# Side-chain replacements in a minibinder against an M1 aminopeptidase domain protein

The target was a peptidase M1 membrane alanine aminopeptidase domain-containing protein from the FCB group of bacteria. Its site consisted of helices and adjoining loops, rich in aromatic and aliphatic residues with some charged ones among them.

Target sequence: MTPELLGQVAYNKPATGLYLLRHAILDSTRFDSAFREYIRRWAFKHPTPADFFRSMEDGVGEDLSYFWRGWFLRTDVVDQAVDSVRTSRDSSGTTYTTIYLSSPGGLPMPVDLRLTFADGSLENTRLPVEAWFEGNHFTYVRIFPKELVKIEIDPDKNFPDVRRQNNTWTKSEAASARP

The starting binder had 64 residues, and its interface drew on two helices, a strand and loops.

Starting binder sequence: MKVVTYRIDLKEFGSKAEEVEEEVSEKDAEILEWFKNLHLESTDPEFKQFYLGLLGFSTVIKME

Computed backbone of the complex, before any changes:
């Protein structure tokens, strides 16, 4: 392999997508089993991208059409946002926290959330990719026994989000620059 | 058999890949060559990018 070709390989969206599928969406055991079967069936032939997609889905037993579309067929990007947070109280006195999320990049991925409460405790949760299947907006409603003060999307940087400035919400937004 | 591969830090998307010489099985070397040839020989831009993706991924994950 020439040095020039090696450079071309290093910065490839489909390669990044396959890594994420293996490490963040599936797991290495299921992915590698399906990938080895793809190699066994297709090595030294001329498979199309569709042959790969079909073989991988057969091997893992899941519909991955959203993934193939986002990473291989469209130019959408990962960009997930916390748009706003509201609290509301019903007639019984129960307080609901409504978290408005969006995916302005259009590429559906799971949403890793780290919630910080006023007592310093943390909750980590992952919303499934299905949150985006009806559009690029998702309304996440919770009842918390504690006061929510911060939300972080993808705090461990497992996804290649192109705009991380929109990933954080803080209840006490930065104090006004004016007294 | 020695080949030159890349290591990619995907947690820092867009980071420069580091070139690494490493030992691979003869079977794995043949698979990498197969992906490379699919990429180089394809005239369809979408297929070229797909085969490049398989090659790039395979340099990160060893197939034995």

All structures and binding effects described here were computational predictions, with no experimental measurement behind them. Each mutant was made from and compared with the parent sequence, meaning the best design at that point.

## I61->E

For the binder carrying I61->E, the predicted association with the target was strongly disfavored relative to the parent sequence. Binder I61, in helix 2, had rested against target R22. Glutamate might seem a natural partner for arginine, but the mutant could not be placed reliably on the target. A charge may have been costly at this partly nonpolar spot, which also lay near target D32.

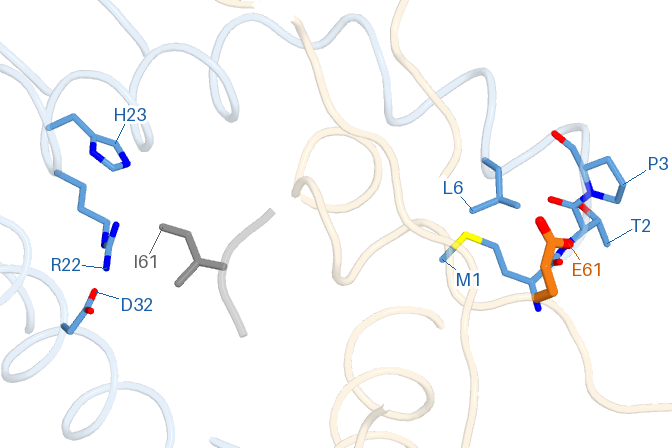
I61->E overlaid on the earlier pose near target R22, H23 and D32, with the old side chain gray, the new one orange and target residues blue. Each close-up shows one of several predicted models, with close polar atoms joined by dashes; the text follows the consensus of the predictions, so the two can differ.

## E19->K/F47->E/Q49->E/V60->P

With E19->K/F47->E/Q49->E/V60->P, the binder was predicted to bind about equally well. In helix 2, binder E47 kept the phenylalanine's contact with target P49 but lost T48. Binder E49 hydrogen-bonded to target N12 through backbone and reached P14, while binder K19 and P60 made no lasting contact. Gains and losses may have balanced, and the parent sequence was kept.

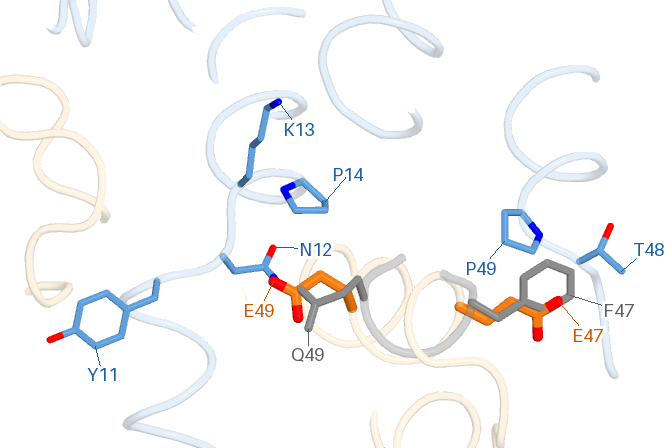
Q49->E and F47->E with target N12, P14, T48 and P49.

## G14->T/S15->P/E46->F/I61->L

Predicted binding after G14->T/S15->P/E46->F/I61->L was essentially unchanged. Binder E46 in helix 2 had no stable partner, whereas phenylalanine reached the nonpolar target residues P49, F72 and L73. However, binder L61 lost target R22, contacts with target N12 disappeared, and the two loop replacements offered little. These losses may have masked a gain, and nothing was carried forward.

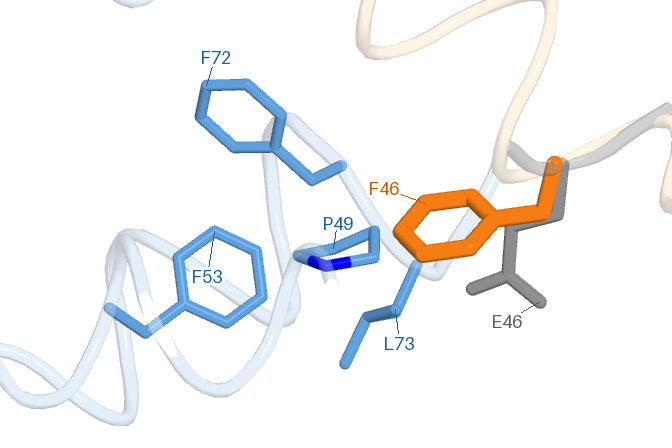
E46->F with target P49, F53, F72 and L73.

## E30->K/E46->F/F47->Y/G56->F

For the binder carrying E30->K/E46->F/F47->Y/G56->F, the modelled association was favored, and this mutant became the parent sequence. Binder F46 again covered target P49, F72 and L73, and binder F56 met target N12. Binder K30 kept the existing contact with target F44, as Y47 did with target T48 and P49. Added nonpolar burial was a plausible explanation, although no single replacement could be credited.

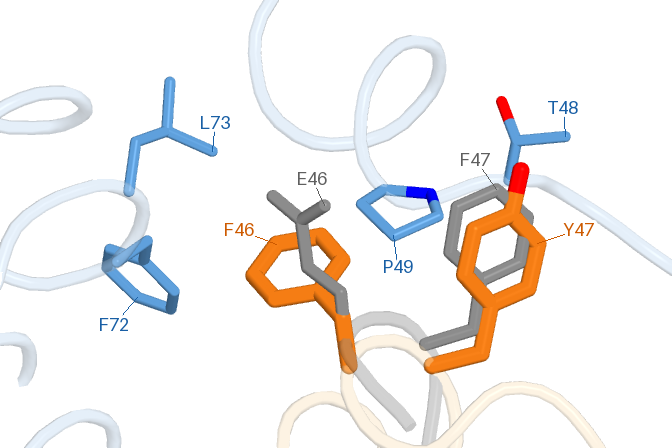
F47->Y and E46->F with target T48, P49, F72 and L73.

## E22->I

With E22->I, the binder was expected to bind better, and the replacement was retained. Neither residue at this position in binder strand 2 made lasting contact with the target, and small shifts elsewhere did not explain the result. Isoleucine's β-branched side chain suits strands, so it may have steadied the binder's own fold.

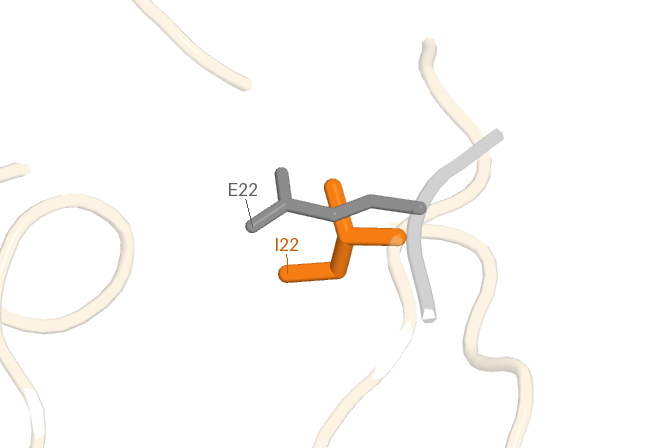
E22->I, with no target residue close enough to be drawn.

## F46->E/Y47->F/F56->G

Predicted binding after F46->E/Y47->F/F56->G was reduced, so the parent sequence stood. Restored to glutamate, binder position 46 only grazed target F72 and lost P49 and L73. Binder G56 gave up faint contacts, and F47 kept the same partners as tyrosine. The reversal supported the value of these three parent residues as a group, with position 46 showing the clearest contact loss.

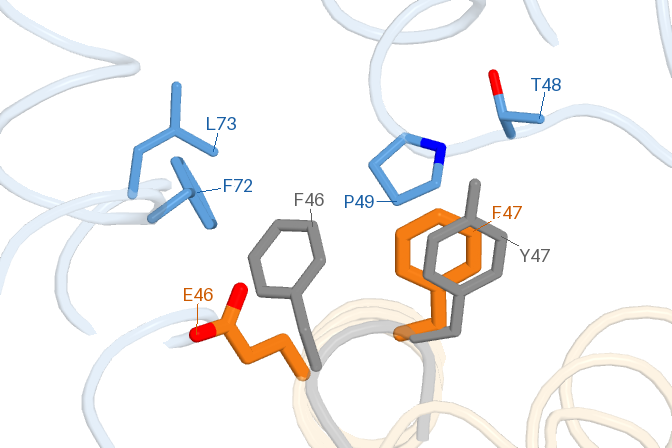
Y47->F and F46->E with target T48, P49, F72 and L73.

## W34->H/E41->F/F56->H/F57->W

For the binder carrying W34->H/E41->F/F56->H/F57->W, the computed association was on par with the parent sequence, which was kept. In helix 1, binder W34 had touched target Y38, W42, A43, F44 and P47 and hydrogen-bonded to the K45 backbone. The smaller histidine retained that bond, stayed against A43 and F44, and added a bond to the A43 backbone.

Binder W57 kept most of the phenylalanine's partners and hydrogen-bonded to the target A15 backbone, while binder F41 and H56 made little or no contact. The new bonds may have offset the lost packing.

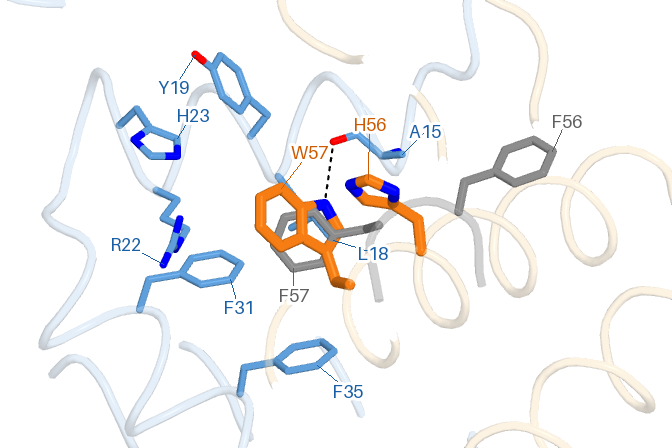
F57->W and F56->H with target A15, L18, Y19, R22, F31 and F35.

## S15->D/I31->V/G53->A

With S15->D/I31->V/G53->A, the binder was predicted to bind about as well as before. The methyl group of binder A53 settled against target P14 and A15, and binder D15 reached target Y11. The shorter binder V31 kept target I39 but lost F44. These modest exchanges apparently cancelled, and none was adopted.

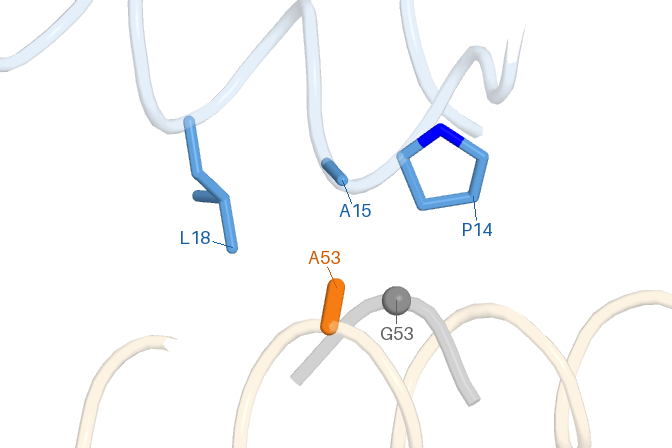
G53->A with target P14, A15 and L18.

## F50->A

Predicted binding after F50->A was sharply reduced, and the mutant was discarded. The ring of binder F50 had projected from helix 2 among target P49, F52 and F72. Alanine only brushed target P14 and F72. Removing the ring probably left a hydrophobic hollow unfilled, which new contacts by neighboring residues could not make good.

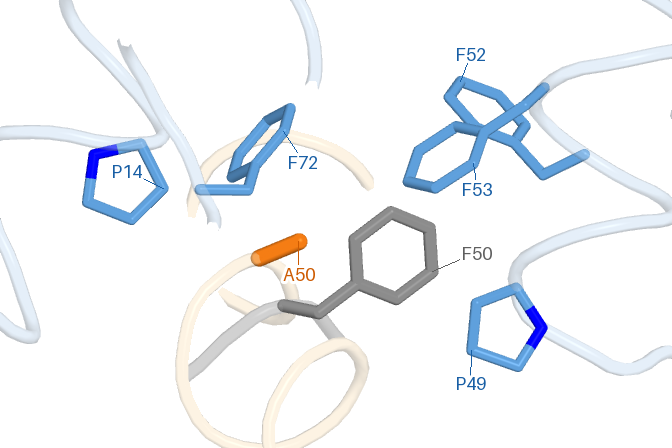
F50->A with target P14, P49, F52, F53 and F72.

## W34->N

For the binder carrying W34->N, the predicted association was strongly disfavored, and tryptophan stayed. Asparagine hydrogen-bonded to the target A43 backbone and touched F44, but lost the bond to K45 and the rest of the indole's packing. Histidine, tolerated earlier alongside other replacements, had kept that bond. The position therefore seemed to suit an aromatic ring able to donate a hydrogen bond to target K45.

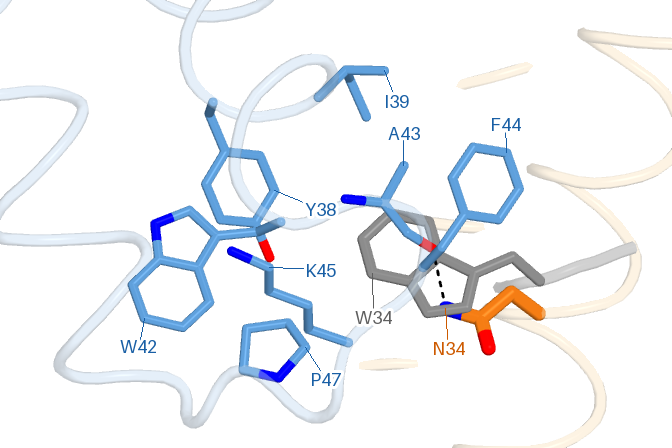
W34->N with target Y38, W42, A43, F44, K45 and P47.

## I8->V/F13->L/E41->R/Q49->Y

With I8->V/F13->L/E41->R/Q49->Y, the binder was expected to bind far worse, and the parent sequence was kept. No dependable model of the complex emerged. Binder F13, in a loop, had lain against target T16, N158, F159 and P160, whereas the other replaced residues had made only marginal contact. Losing that ring was one possible cause, but crowding by binder Y49 or another effect could not be excluded.

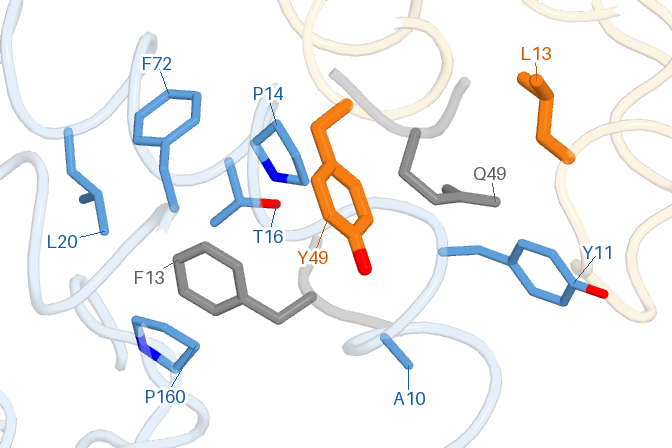
F13->L and Q49->Y overlaid on the earlier pose, with target P14, T16, L20, F72 and P160.

## I8->S/S15->N/S58->K

Predicted binding after I8->S/S15->N/S58->K was about the same, and the parent sequence remained. Binder S8 and N15 formed no persistent contacts. In helix 2, the longer binder K58 reached target I39, while binder I61 shifted from target R22 toward F31, D32 and R36. Contacts appeared to be redistributed without net benefit.

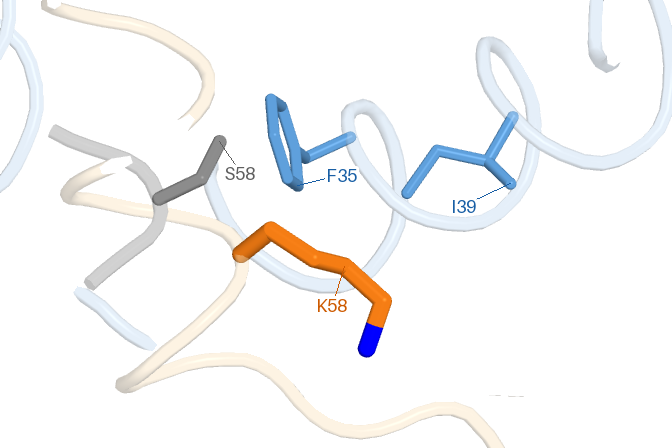
S58->K with target F35 and I39.

## K11->N/I31->M/F46->M

For the binder carrying K11->N/I31->M/F46->M, the modelled association was disfavored, and the mutant was set aside. Binder N11 exchanged target Y19 for K157, and binder M31 kept target I39 but lost F44. Binder M46 retained only target P49, suggesting that a flexible chain covered F72 and L73 less well than a ring. Any of these changes could have contributed.

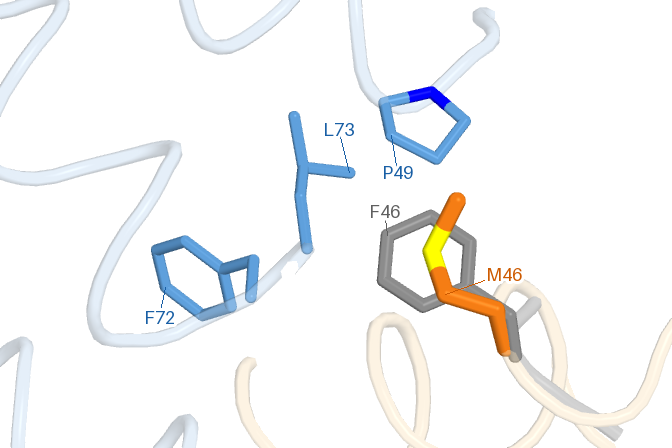
F46->M with target P49, F72 and L73.

## L10->P/F13->P/W34->L/M63->F

With L10->P/F13->P/W34->L/M63->F, the binder was predicted to bind much worse, and none was carried forward. Binder P10 lost target A15 and Y19, and binder P13 traded the surface around target P160 for Y11. The prolines may also have distorted their loop. Binder L34, lacking a side-chain hydrogen-bond donor, touched only target A43, while binder F63 preserved the contact with target F35. With both the loop and helix 1 affected, the cause could not be isolated.

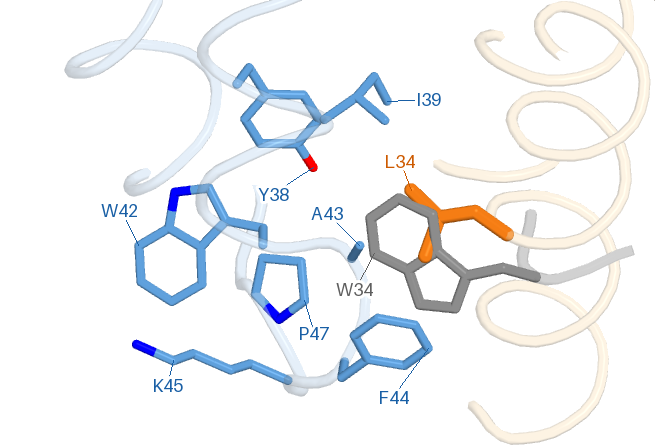
W34->L with target W42, A43, F44, K45 and P47.

## L54->F

Predicted binding after L54->F fell steeply, so leucine was kept. Binder L54 in helix 2 had fitted against target F52. Phenylalanine met target F35 instead, and the neighboring binder F57 lost its own contact with that residue. The rigid ring was probably too bulky for the space, even though the surroundings were hydrophobic.

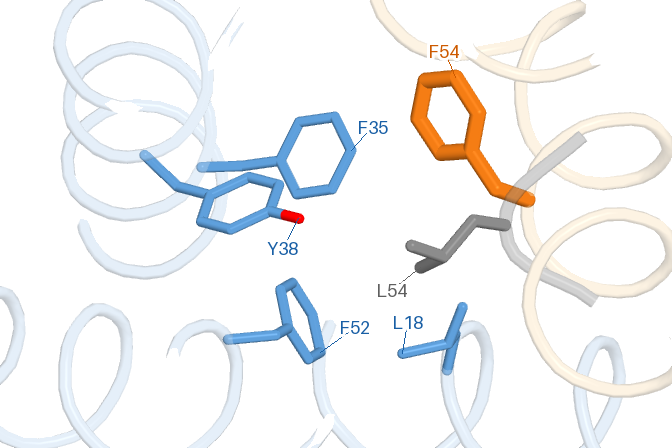
L54->F with target L18, F35, Y38 and F52.

## K27->E/V60->E/I61->L

For the binder carrying K27->E/V60->E/I61->L, the predicted association was favored, and this mutant became the parent sequence. Neither new glutamate had a stable target contact, and binder L61 kept isoleucine's partners, target R22 and F35. Elsewhere, binder E64 formed a salt bridge with target R22, and binder F13 reached target L20. Greater negative charge or a subtle repositioning may have helped, but the replacements were not separated.

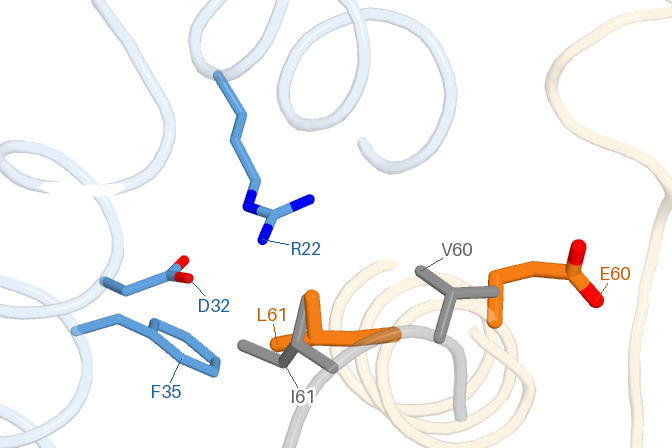
I61->L and V60->E with target R22, D32 and F35.

## K11->W

With K11->W, the binder was expected to bind worse, and lysine was retained. Tryptophan in this binder loop kept target Y19 and added L20, but binder F13 lost target T16, L20 and N158. The large indole apparently gained its contact by displacing a well-seated neighbor.

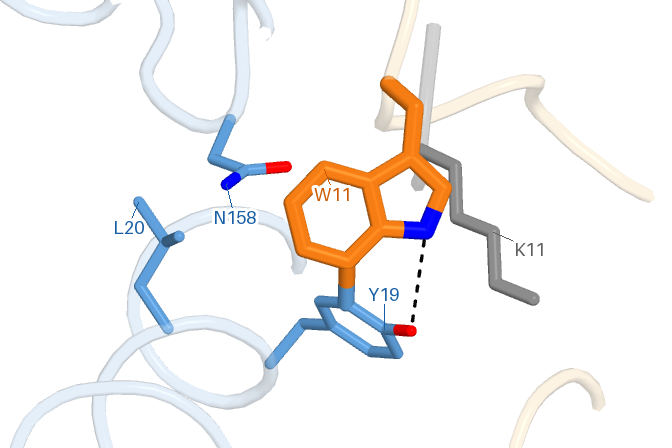
K11->W with target Y19, L20 and N158.

## F56->H

Predicted binding after F56->H was effectively unchanged, and the parent sequence stood. Binder F56 in helix 2 had touched target N12, whereas histidine found no lasting partner. Binder F46 also moved from target P49 and L73 toward P14. The result suggested that phenylalanine at position 56 was dispensable and that the contacts of binder F46 could vary.

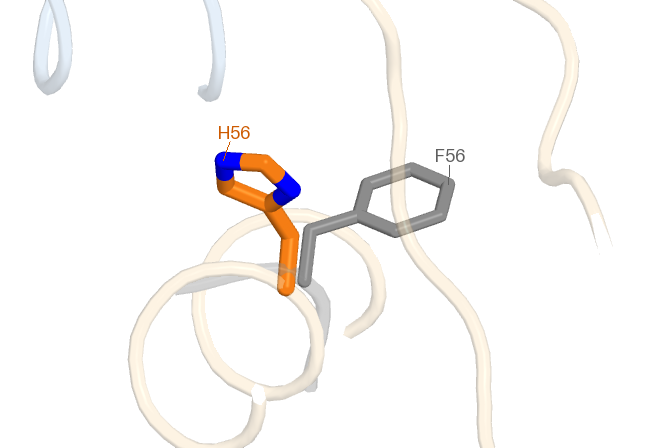
F56->H, with the old binder overlaid on the new pose and no target residue close enough to be drawn.

## The resulting design

The best design carried E22->I/K27->E/E30->K/E46->F/F47->Y/G56->F/V60->E/I61->L. It was predicted to bind far better than the starting binder, and its interface was modelled with confidence.

Final binder sequence: MKVVTYRIDLKEFGSKAEEVEIEVSEEDAKILEWFKNLHLESTDPFYKQFYLGLLFFSTELKME

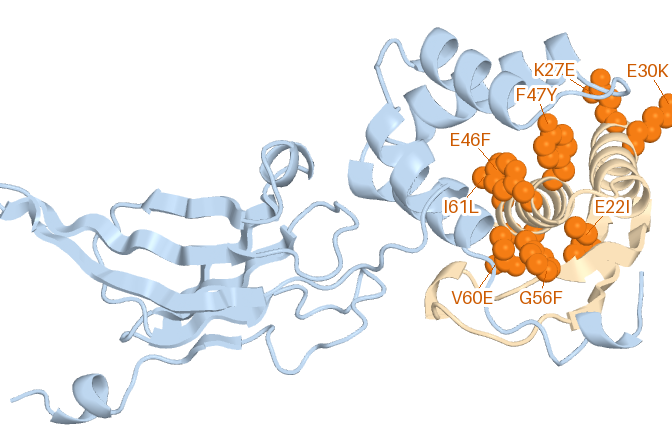
The whole final complex, with the target pale blue, the binder pale orange and side chains that differ from the start as orange spheres.

## What this target wants from a binder

The predictions favored a largely hydrophobic interface with closely matched side-chain sizes. Single replacements gave the firmest evidence for three binder residues: F50 among target P49, F52 and F72; the more compact L54 against target F52; and W34 along target W42 to P47, with its hydrogen bond to the K45 backbone.

Grouped replacements gave weaker support for binder F46 over target P49, F72 and L73, and for binder F13 beside target P160. Binder position 57 held an aromatic ring near target L18, Y19 and R22 throughout. Isoleucine or leucine suited binder position 61, and the best design paired target R22 with binder E64. Away from the interface, isoleucine was favored over glutamate at binder position 22.

The predictions argued against glutamate at binder position 61, alanine at 50, asparagine at 34, and added bulk at 54 or 11. A new contact was no guarantee of better predicted binding, particularly when it came at a neighbor's expense.